# A nanobody against a putative Bacteroidota endonuclease

The target is a putative endonuclease from Bacteroidota.

Target sequence: MPYTVYILYSTKNEKIYIGFTSNLIERFKSHNYLSRESWTVRYRPWEVIYCEYFIDKADAMKRERALKSGQGRNWIHQKIIMEYHCIEFISA

Starting nanobody, numbered sequentially along its chain: QLQLVESGGGLVQPGGSLRLSCEASGFPVSTALTYWYRQAPGKQRELVAFIDPQGNIQYADSVKGRFTISRDNAKNTVYLQMNSLRPEDTAIYYCVTNPIYRPIGYEYWGKGTPVTVSS

Backbone model:
Amino acid sequence: MPYTVYILYSTKNEKIYIGFTSNLIERFKSHNYLSRESWTVRYRPWEVIYCEYFIDKADAMKRERALKSGQGRNWIHQKIIMEYHCIEFISA
Amino acid sequence: QLQLVESGGGLVQPGGSLRLSCEASGFPVSTALTYWYRQAPGKQRELVAFIDPQGNIQYADSVKGRFTISRDNAKNTVYLQMNSLRPEDTAIYYCVTNPIYRPIGYEYWGKGTPVTVSS
Repeated sequence: MPYTVYILYSTKNEKIYIGFTSNLIERFKSHNYLSRESWTVRYRPWEVIYCEYFIDKADAMKRERALKSGQGRNWIHQKIIMEYHCIEFISA
Repeated sequence: QLQLVESGGGLVQPGGSLRLSCEASGFPVSTALTYWYRQAPGKQRELVAFIDPQGNIQYADSVKGRFTISRDNAKNTVYLQMNSLRPEDTAIYYCVTNPIYRPIGYEYWGKGTPVTVSS
């Protein structure tokens, strides 16, 4: 599996989580189901609303840092979350 | 009834070409990450290339300039064009797909298609 930079969204709580993993399937199960003591447990359920994929781990880490910046978080709210709510662009 | 069907493997001489196909059923490949692994006998599995829903493509350094991944949404198929083949490319090639909106617990694998590069 490629290295994955991902964004979780909790619609009920209007929260985002930005993460990086080598196994998104296992990591998502941890966030949404298996973990009992993490910050993300409080805001379940989560959905994966965005992914970027990388062969190189360092590129994935760099991208994660960029998304966690103020400019990156603004982009997520202005584009990614807006598109999530707009069925005409995301219905698949 | 989600399926992947791989085809296009075979025996080829060094310098030759093959095109692998990965045809999906039950979901649109346009909504999924699709990637190719290969595994040679006695070696660890190697990620070769991927294409994501936005059409972003990346290649392992070992195949850059020789392999091309592509997607035909009308045929619901992902291709791996392999040119300038070398004996080191001998492996079983696996297509793997992960639909983004249902990635958790829904990873689909082909059975593998063998590729042999030999004189």

All structures here, and all verdicts on whether a change strengthens, weakens or maintains binding, come from computation rather than measurement.

## The three CDR loops

The first mutant combines T31I in CDR1, Q54L in CDR2 and Y101I in CDR3, and it ranks worse than the starting design. Binder Q54 only grazes target C51, while T31 and Y101 have no stable partner. The mutant cannot be placed reliably on the target, and these sparse contacts do not explain the loss.

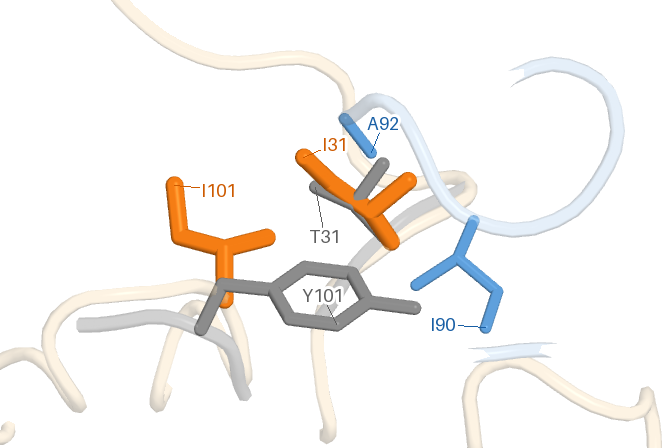
Binder changes Y101I and T31I with target I90 and A92, showing old side chains in gray, new ones in orange and target residues in blue. These views use one predicted model apiece and draw its polar contacts as dashes; the discussion ignores those that don't recur across predictions.

With L33G in CDR1 and I104N in CDR3, computed binding goes down sharply. In the starting design, binder L33 rests against target P2 and Y53, and binder I104 covers target L24, I25 and F28, a hydrophobic patch on a helix. Glycine removes one nonpolar side chain and asparagine makes the other polar. Either could cost packing, but the mutant has no dependable pose to examine.

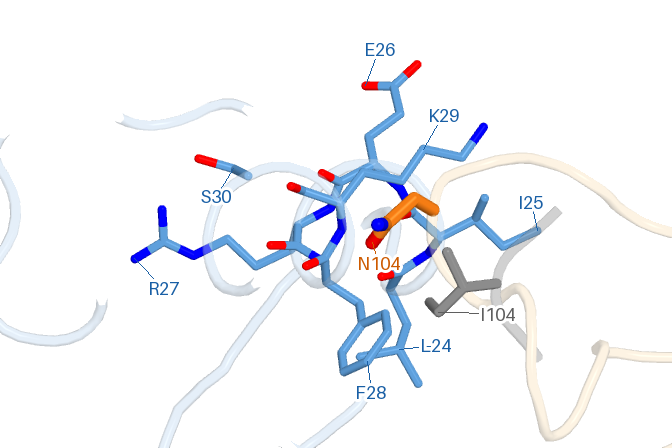
Binder I104N beside the target stretch from L24 to S30.

Q58M in CDR2, together with P103L and E107M in CDR3, is predicted to be damaging. Binder Q58 hydrogen bonds to the backbone of target Y53 and I55, whereas P103 has no lasting contact and E107 only brushes target M1 and I25. Methionine cannot reproduce the amide's hydrogen bonds, which may matter, although three residues change and the resulting pose is uncertain.

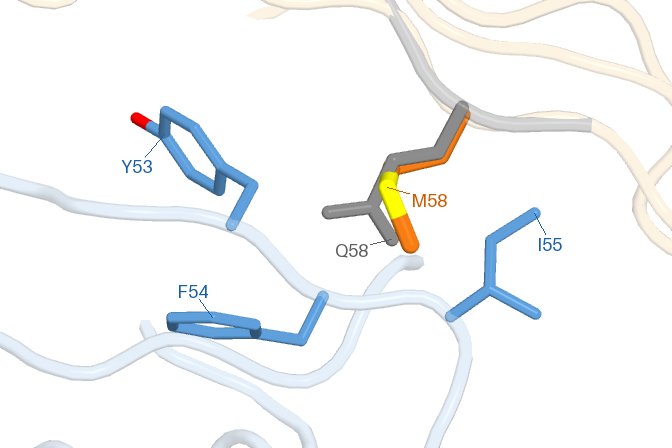
Binder Q58M with target Y53, F54 and I55.

A mutant carrying Y35F in CDR1 with Y101F and P103D in CDR3 ranks far worse. Of these binder positions, only Y35 is steadily engaged, lying against target M1 and P2. Both aromatic rings are retained, so the missing hydroxyls or the new negative charge may be responsible. Without a reliable model of the complex, the cause stays open.

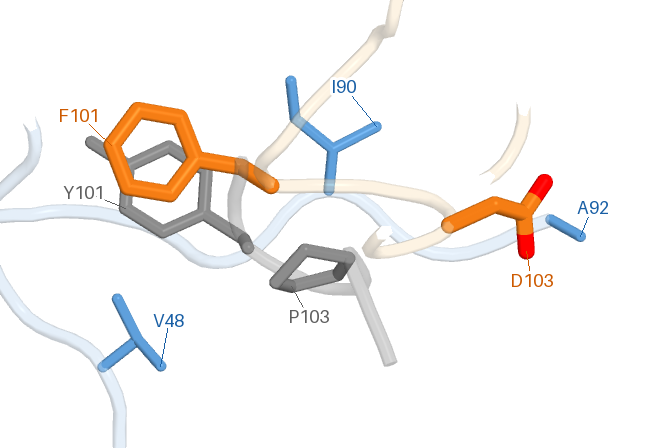
Binder Y101F and P103D with target V48, I90 and A92.

On its own, Y59W in CDR2 is predicted to be neutral. Tyrosine and tryptophan both just skim target I55, so the larger ring appears to find no extra surface to cover. The starting sequence remains the best design so far.

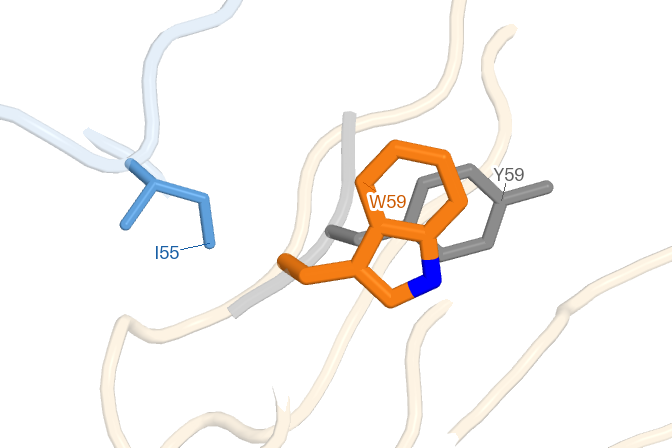
Binder Y59W next to target I55.

Combining Q58F in CDR2 with I100F and I104L in CDR3 is expected to hurt badly. Phenylalanine cannot make the hydrogen bonds that binder Q58 offers the target backbone. The other changes reshape binder I100, which leans on target Y53, and I104, which meets the target helix. No convincing pose emerges and no single change can be blamed, but hydrophobic character alone is evidently not enough.

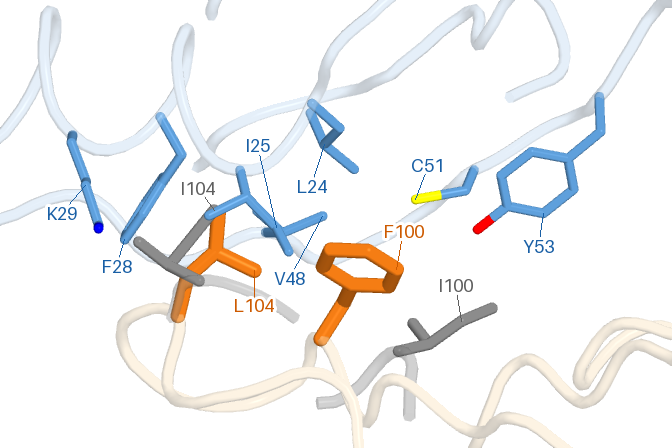
Binder I100F and I104L among target L24, I25, F28, V48 and Y53.

## CDR3 and CDR1 at the target's helix and strands

G105P in CDR3 ranks better than the starting design. The binder's glycine hardly reaches target I25, but proline nestles against target L24, I25, F28 and V48. Its ring supplies nonpolar surface where the helix meets a strand, and it may also stiffen the loop. Binder Q58 loses its hydrogen bond to the backbone of target Y53, apparently an affordable price. This mutant becomes the best design so far.

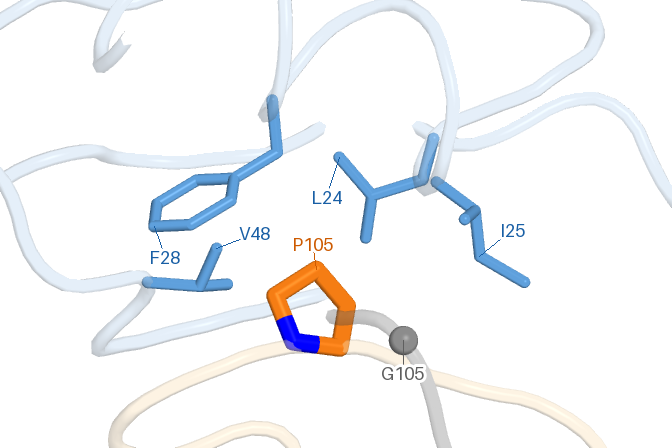
Binder G105P with target L24, I25, F28 and V48.

Added to that design, Y101A in CDR3 is predicted to be tolerated, with no real change in rank. With P105 present, binder Y101 lies along target V48, I49, Y50 and C51, and alanine gives up all of this packing. A side chain can therefore look well engaged while adding little net predicted binding. The change is not kept.

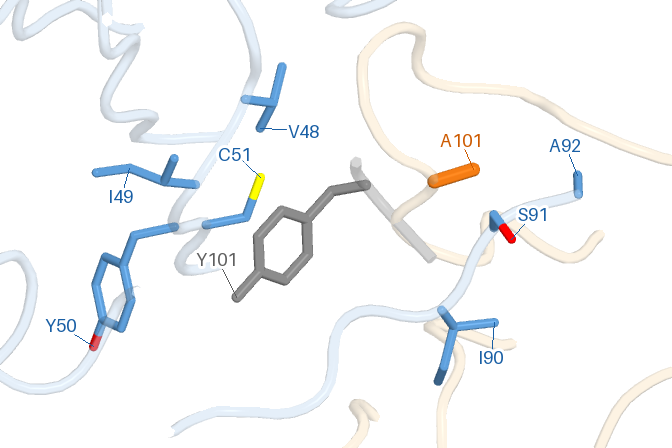
Binder Y101A with target V48 to C51 and I90 to A92.

The single change L33F in CDR1 sends computed binding steeply down. Binder L33 fits against target P2 and Y53, and with phenylalanine the complex can no longer be modelled with confidence. Since both side chains are hydrophobic, shape is the likely issue: a broad, rigid ring may not fit the space that leucine occupies.

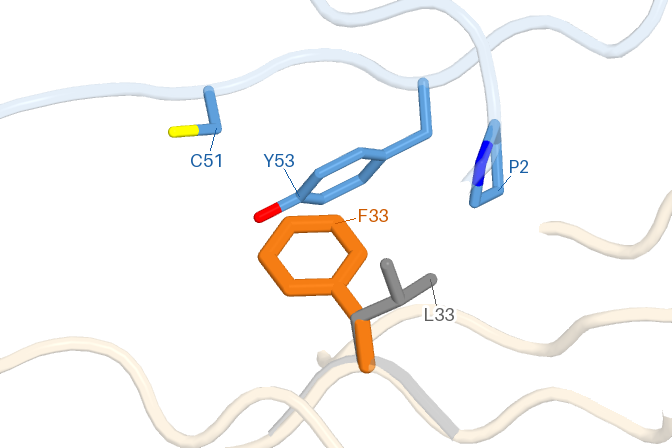
Binder L33F with target P2, C51 and Y53.

Together, N98L and E107D in CDR3 are predicted to be beneficial. Binder N98 has only glancing contact with target M1 and I25, whereas leucine settles against target Y53. At binder position 107, the shorter aspartate meets target I25 just as glutamate does in the G105P design. The new nonpolar contact is a plausible source of the gain, though neither change is tested alone. Both are carried forward.

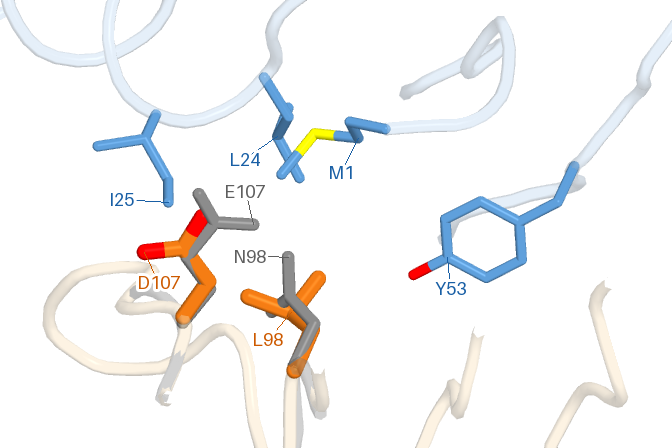
Binder N98L and E107D with target M1, L24, I25 and Y53.

## Around the target's E47 strand and chain ends

Computed binding goes up with Y101T in CDR3. The binder's tyrosine lies on target V48, I49 and C51, while threonine contacts target I90 near the C-terminus. Its neighbours adjust too: binder L98 gains target M1 and I25, and binder I100 gains target V48. Meanwhile, binder R102 leaves target Y84, and binder P105 leaves target L24 and I25. Because alanine here is neutral in an earlier background, the benefit may come from how the whole loop settles rather than simply from removing the ring. Y101T joins the best design so far.

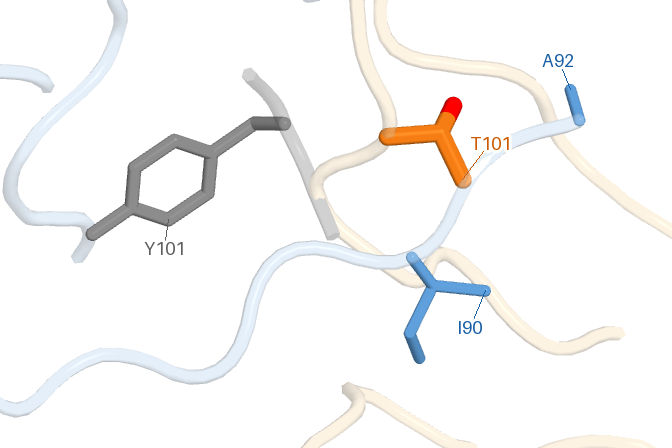
Binder Y101T near target I90 and A92.

Y35A in CDR1, with R102N and D107E in CDR3, is predicted to be strongly deleterious. Alanine gives up the packing of binder Y35 on target M1 and P2. Binder R102 forms a salt bridge with target E47, rests on target F89 and shares a backbone hydrogen bond with target I90. Asparagine instead touches target E47 and hydrogen bonds to the backbone of target V48. Binder E107 keeps target I25 and adds M1, while binder I104 loses target F28. The new contacts apparently fall well short of replacing the old ones.

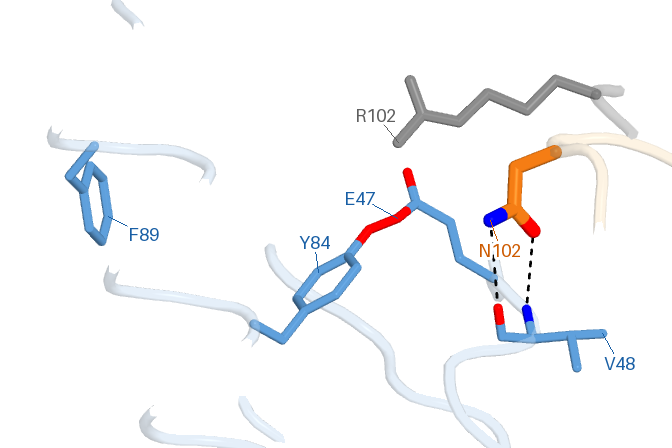
Binder R102N with target E47, V48, Y84 and F89.

P103G in CDR3 ranks worse than the best design so far. Binder P103 sits at the fringe of target F28 and Y33, and glycine makes a backbone-to-backbone hydrogen bond with target V48. Binder P105 regains target L24 and I25, and binder L98 trades target M1 for Y53. However, binder R102 loses its salt bridge to target E47, and binder I104 loses target K29. In this sequence, those losses or glycine's flexibility may outweigh the new bond.

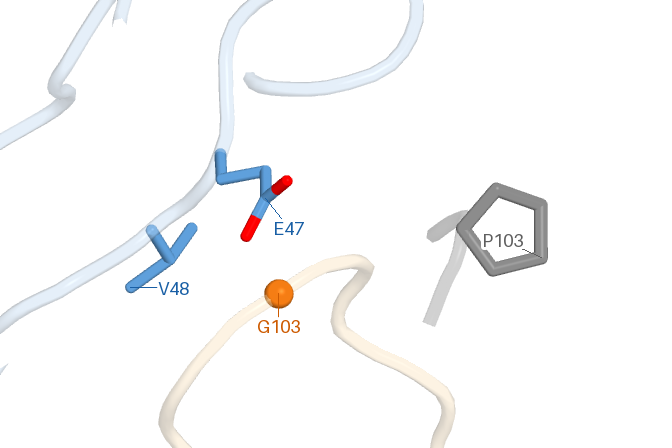
Binder P103G beside target E47 and V48.

When F27S and Y35V in CDR1 accompany R102S in CDR3, computed binding goes down by a wide margin. Each change shrinks a side chain that touches the target. Binder position 27 loses target I90, position 35 keeps target P2 but loses M1, and position 102 loses target E47, F89 and I90. Binder P103 and P105 pick up contacts while I100 and I104 shed some. The combined loss of packing and polar bonds probably explains the result.

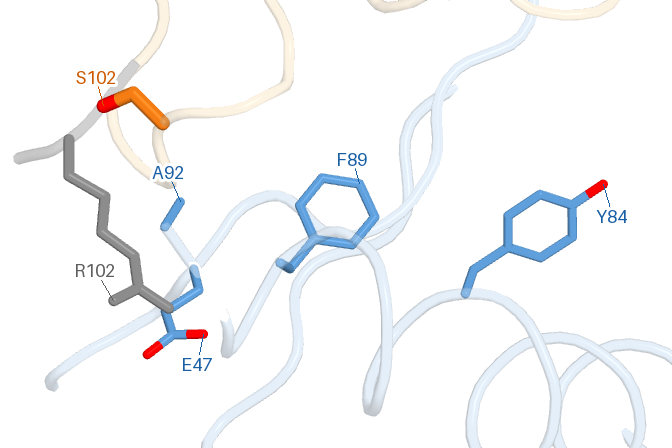
Binder R102S with target E47, Y84, F89 and A92.

## The CDR1 and CDR2 face

The mutant with L33F in CDR1 and Q58I and Y59L in CDR2 ranks far worse. It has no trustworthy pose, and L33F, already very damaging alone, could suffice to explain that. Isoleucine also cannot make the side-chain hydrogen bond from binder Q58 to the backbone of target I55. Binder Y59, only marginally in touch with that same residue, has little contact to lose.

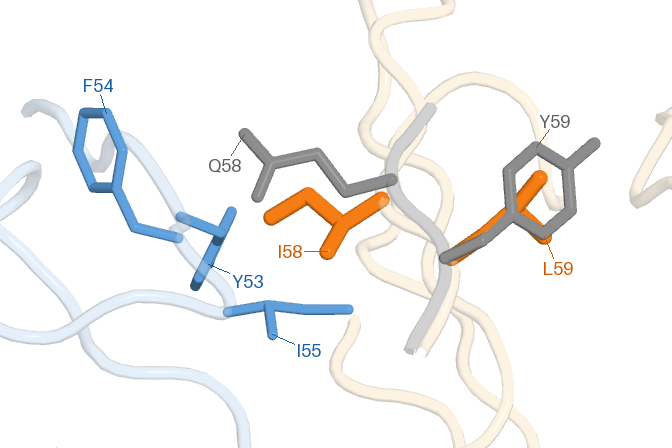
Binder Q58I and Y59L with target Y53, F54 and I55.

G26A and Y35G in CDR1, plus T101L in CDR3, are expected to hurt severely. Binder G26 has no regular partner, but Y35 covers target M1 and P2, and T101 meets target I90. The mutant's placement is unresolved. Every mutant that replaces Y35 ranks far worse, which suggests that tyrosine matters here, although each also carries other changes.

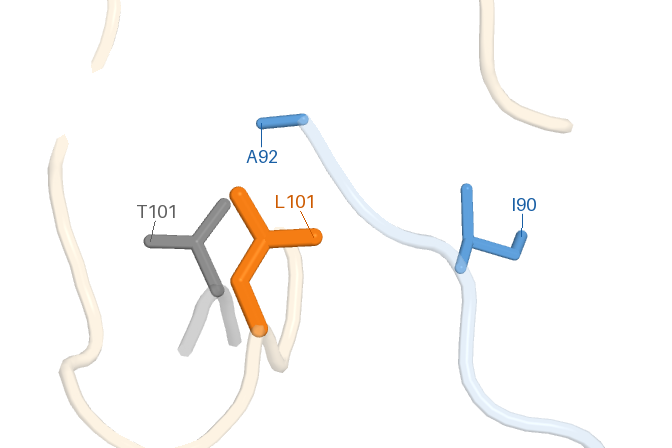
Binder T101L near target I90 and A92.

## The CDR3 tip and its surroundings

Three CDR3 changes, T101Y, P103G and D107E, are together predicted to be advantageous, and all are kept. Two restore starting residues: binder Y101 gives up threonine's contact with target I90 and finds no steady replacement, while E107 stays against target I25. Binder G103 again bonds to the backbone of target V48, and binder P105 gains target L24, I25 and V48. The salt bridge from binder R102 to target E47 is lost, as are the contacts of binder I104 with target K29 and Y33.

Glycine has a backbone NH and a freedom of conformation that proline lacks, both useful for pairing with a strand. Yet the same bond forms and the same salt bridge breaks when P103G alone ranks worse. The difference probably lies in how binder residues 101 and 107 let the loop sit, which the contacts only partly explain.

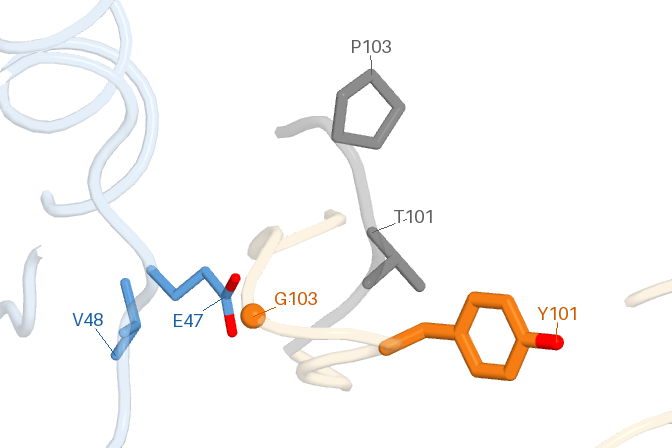
Binder P103G and T101Y with target E47 and V48.

With P28S and A32V in CDR1 and I104T in CDR3, computed binding stays about the same. Neither CDR1 position holds a contact before or after. Binder I104 now rests only on target F28, and threonine, also branched and bearing a methyl group, preserves that contact. These changes are not adopted.

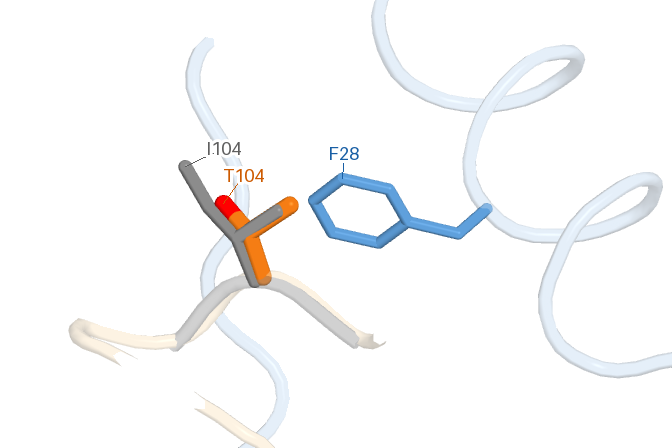
Binder I104T against target F28.

## The whole interface

The best design overall comes from the T101Y, P103G and D107E mutant. It differs from the start by N98L, P103G and G105P, ranks far better, and has a confidently predicted interface.

Final sequence: QLQLVESGGGLVQPGGSLRLSCEASGFPVSTALTYWYRQAPGKQRELVAFIDPQGNIQYADSVKGRFTISRDNAKNTVYLQMNSLRPEDTAIYYCVTLPIYRGIPYEYWGKGTPVTVSS

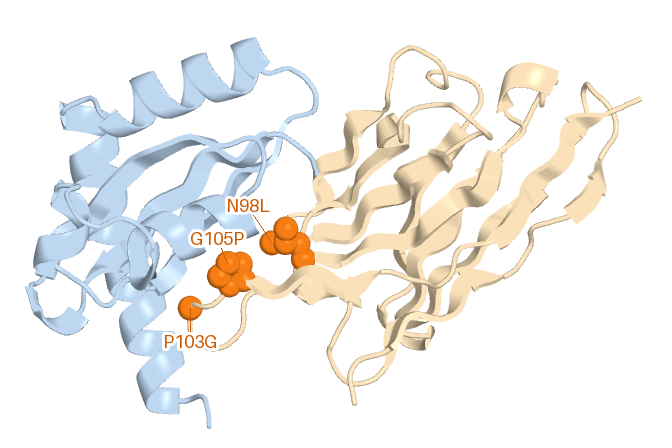
The final complex, with the target in pale blue, the binder in pale orange and the changes N98L, P103G and G105P as orange spheres.

The predictions favor a binder that covers two largely nonpolar areas. The first comprises target M1, P2 and Y53 to I55. Here binder L33, Y35, L47, F50 and D52 provide packing, while binder Y37 and Q58 hydrogen bond to the backbone of target M1 and I55, respectively. Leucine is strongly preferred to phenylalanine at position 33. Keeping tyrosine at 35 and glutamine at 58 is supported only by combined changes, and positions 37, 47, 50 and 52 are untested.

The second area, target L24, I25, F28 and V48, favors compact nonpolar side chains from CDR3. The clearest evidence is for proline at binder position 105, which is accompanied by leucine at 98, isoleucine at 100 and glutamate at 107. In the final loop, position 104 tolerates threonine as well as isoleucine. Glycine at 103 pairs with the target backbone, but is favored only in the mutant that also restores Y101 and E107.

The predictions argue against an aromatic ring at binder position 33, against trimming Y35, and against exchanging Q58 for a hydrophobic residue. They show no reward for extra bulk at position 59, and they suggest judging CDR3 changes in combination, since each can shift its neighbours' contacts.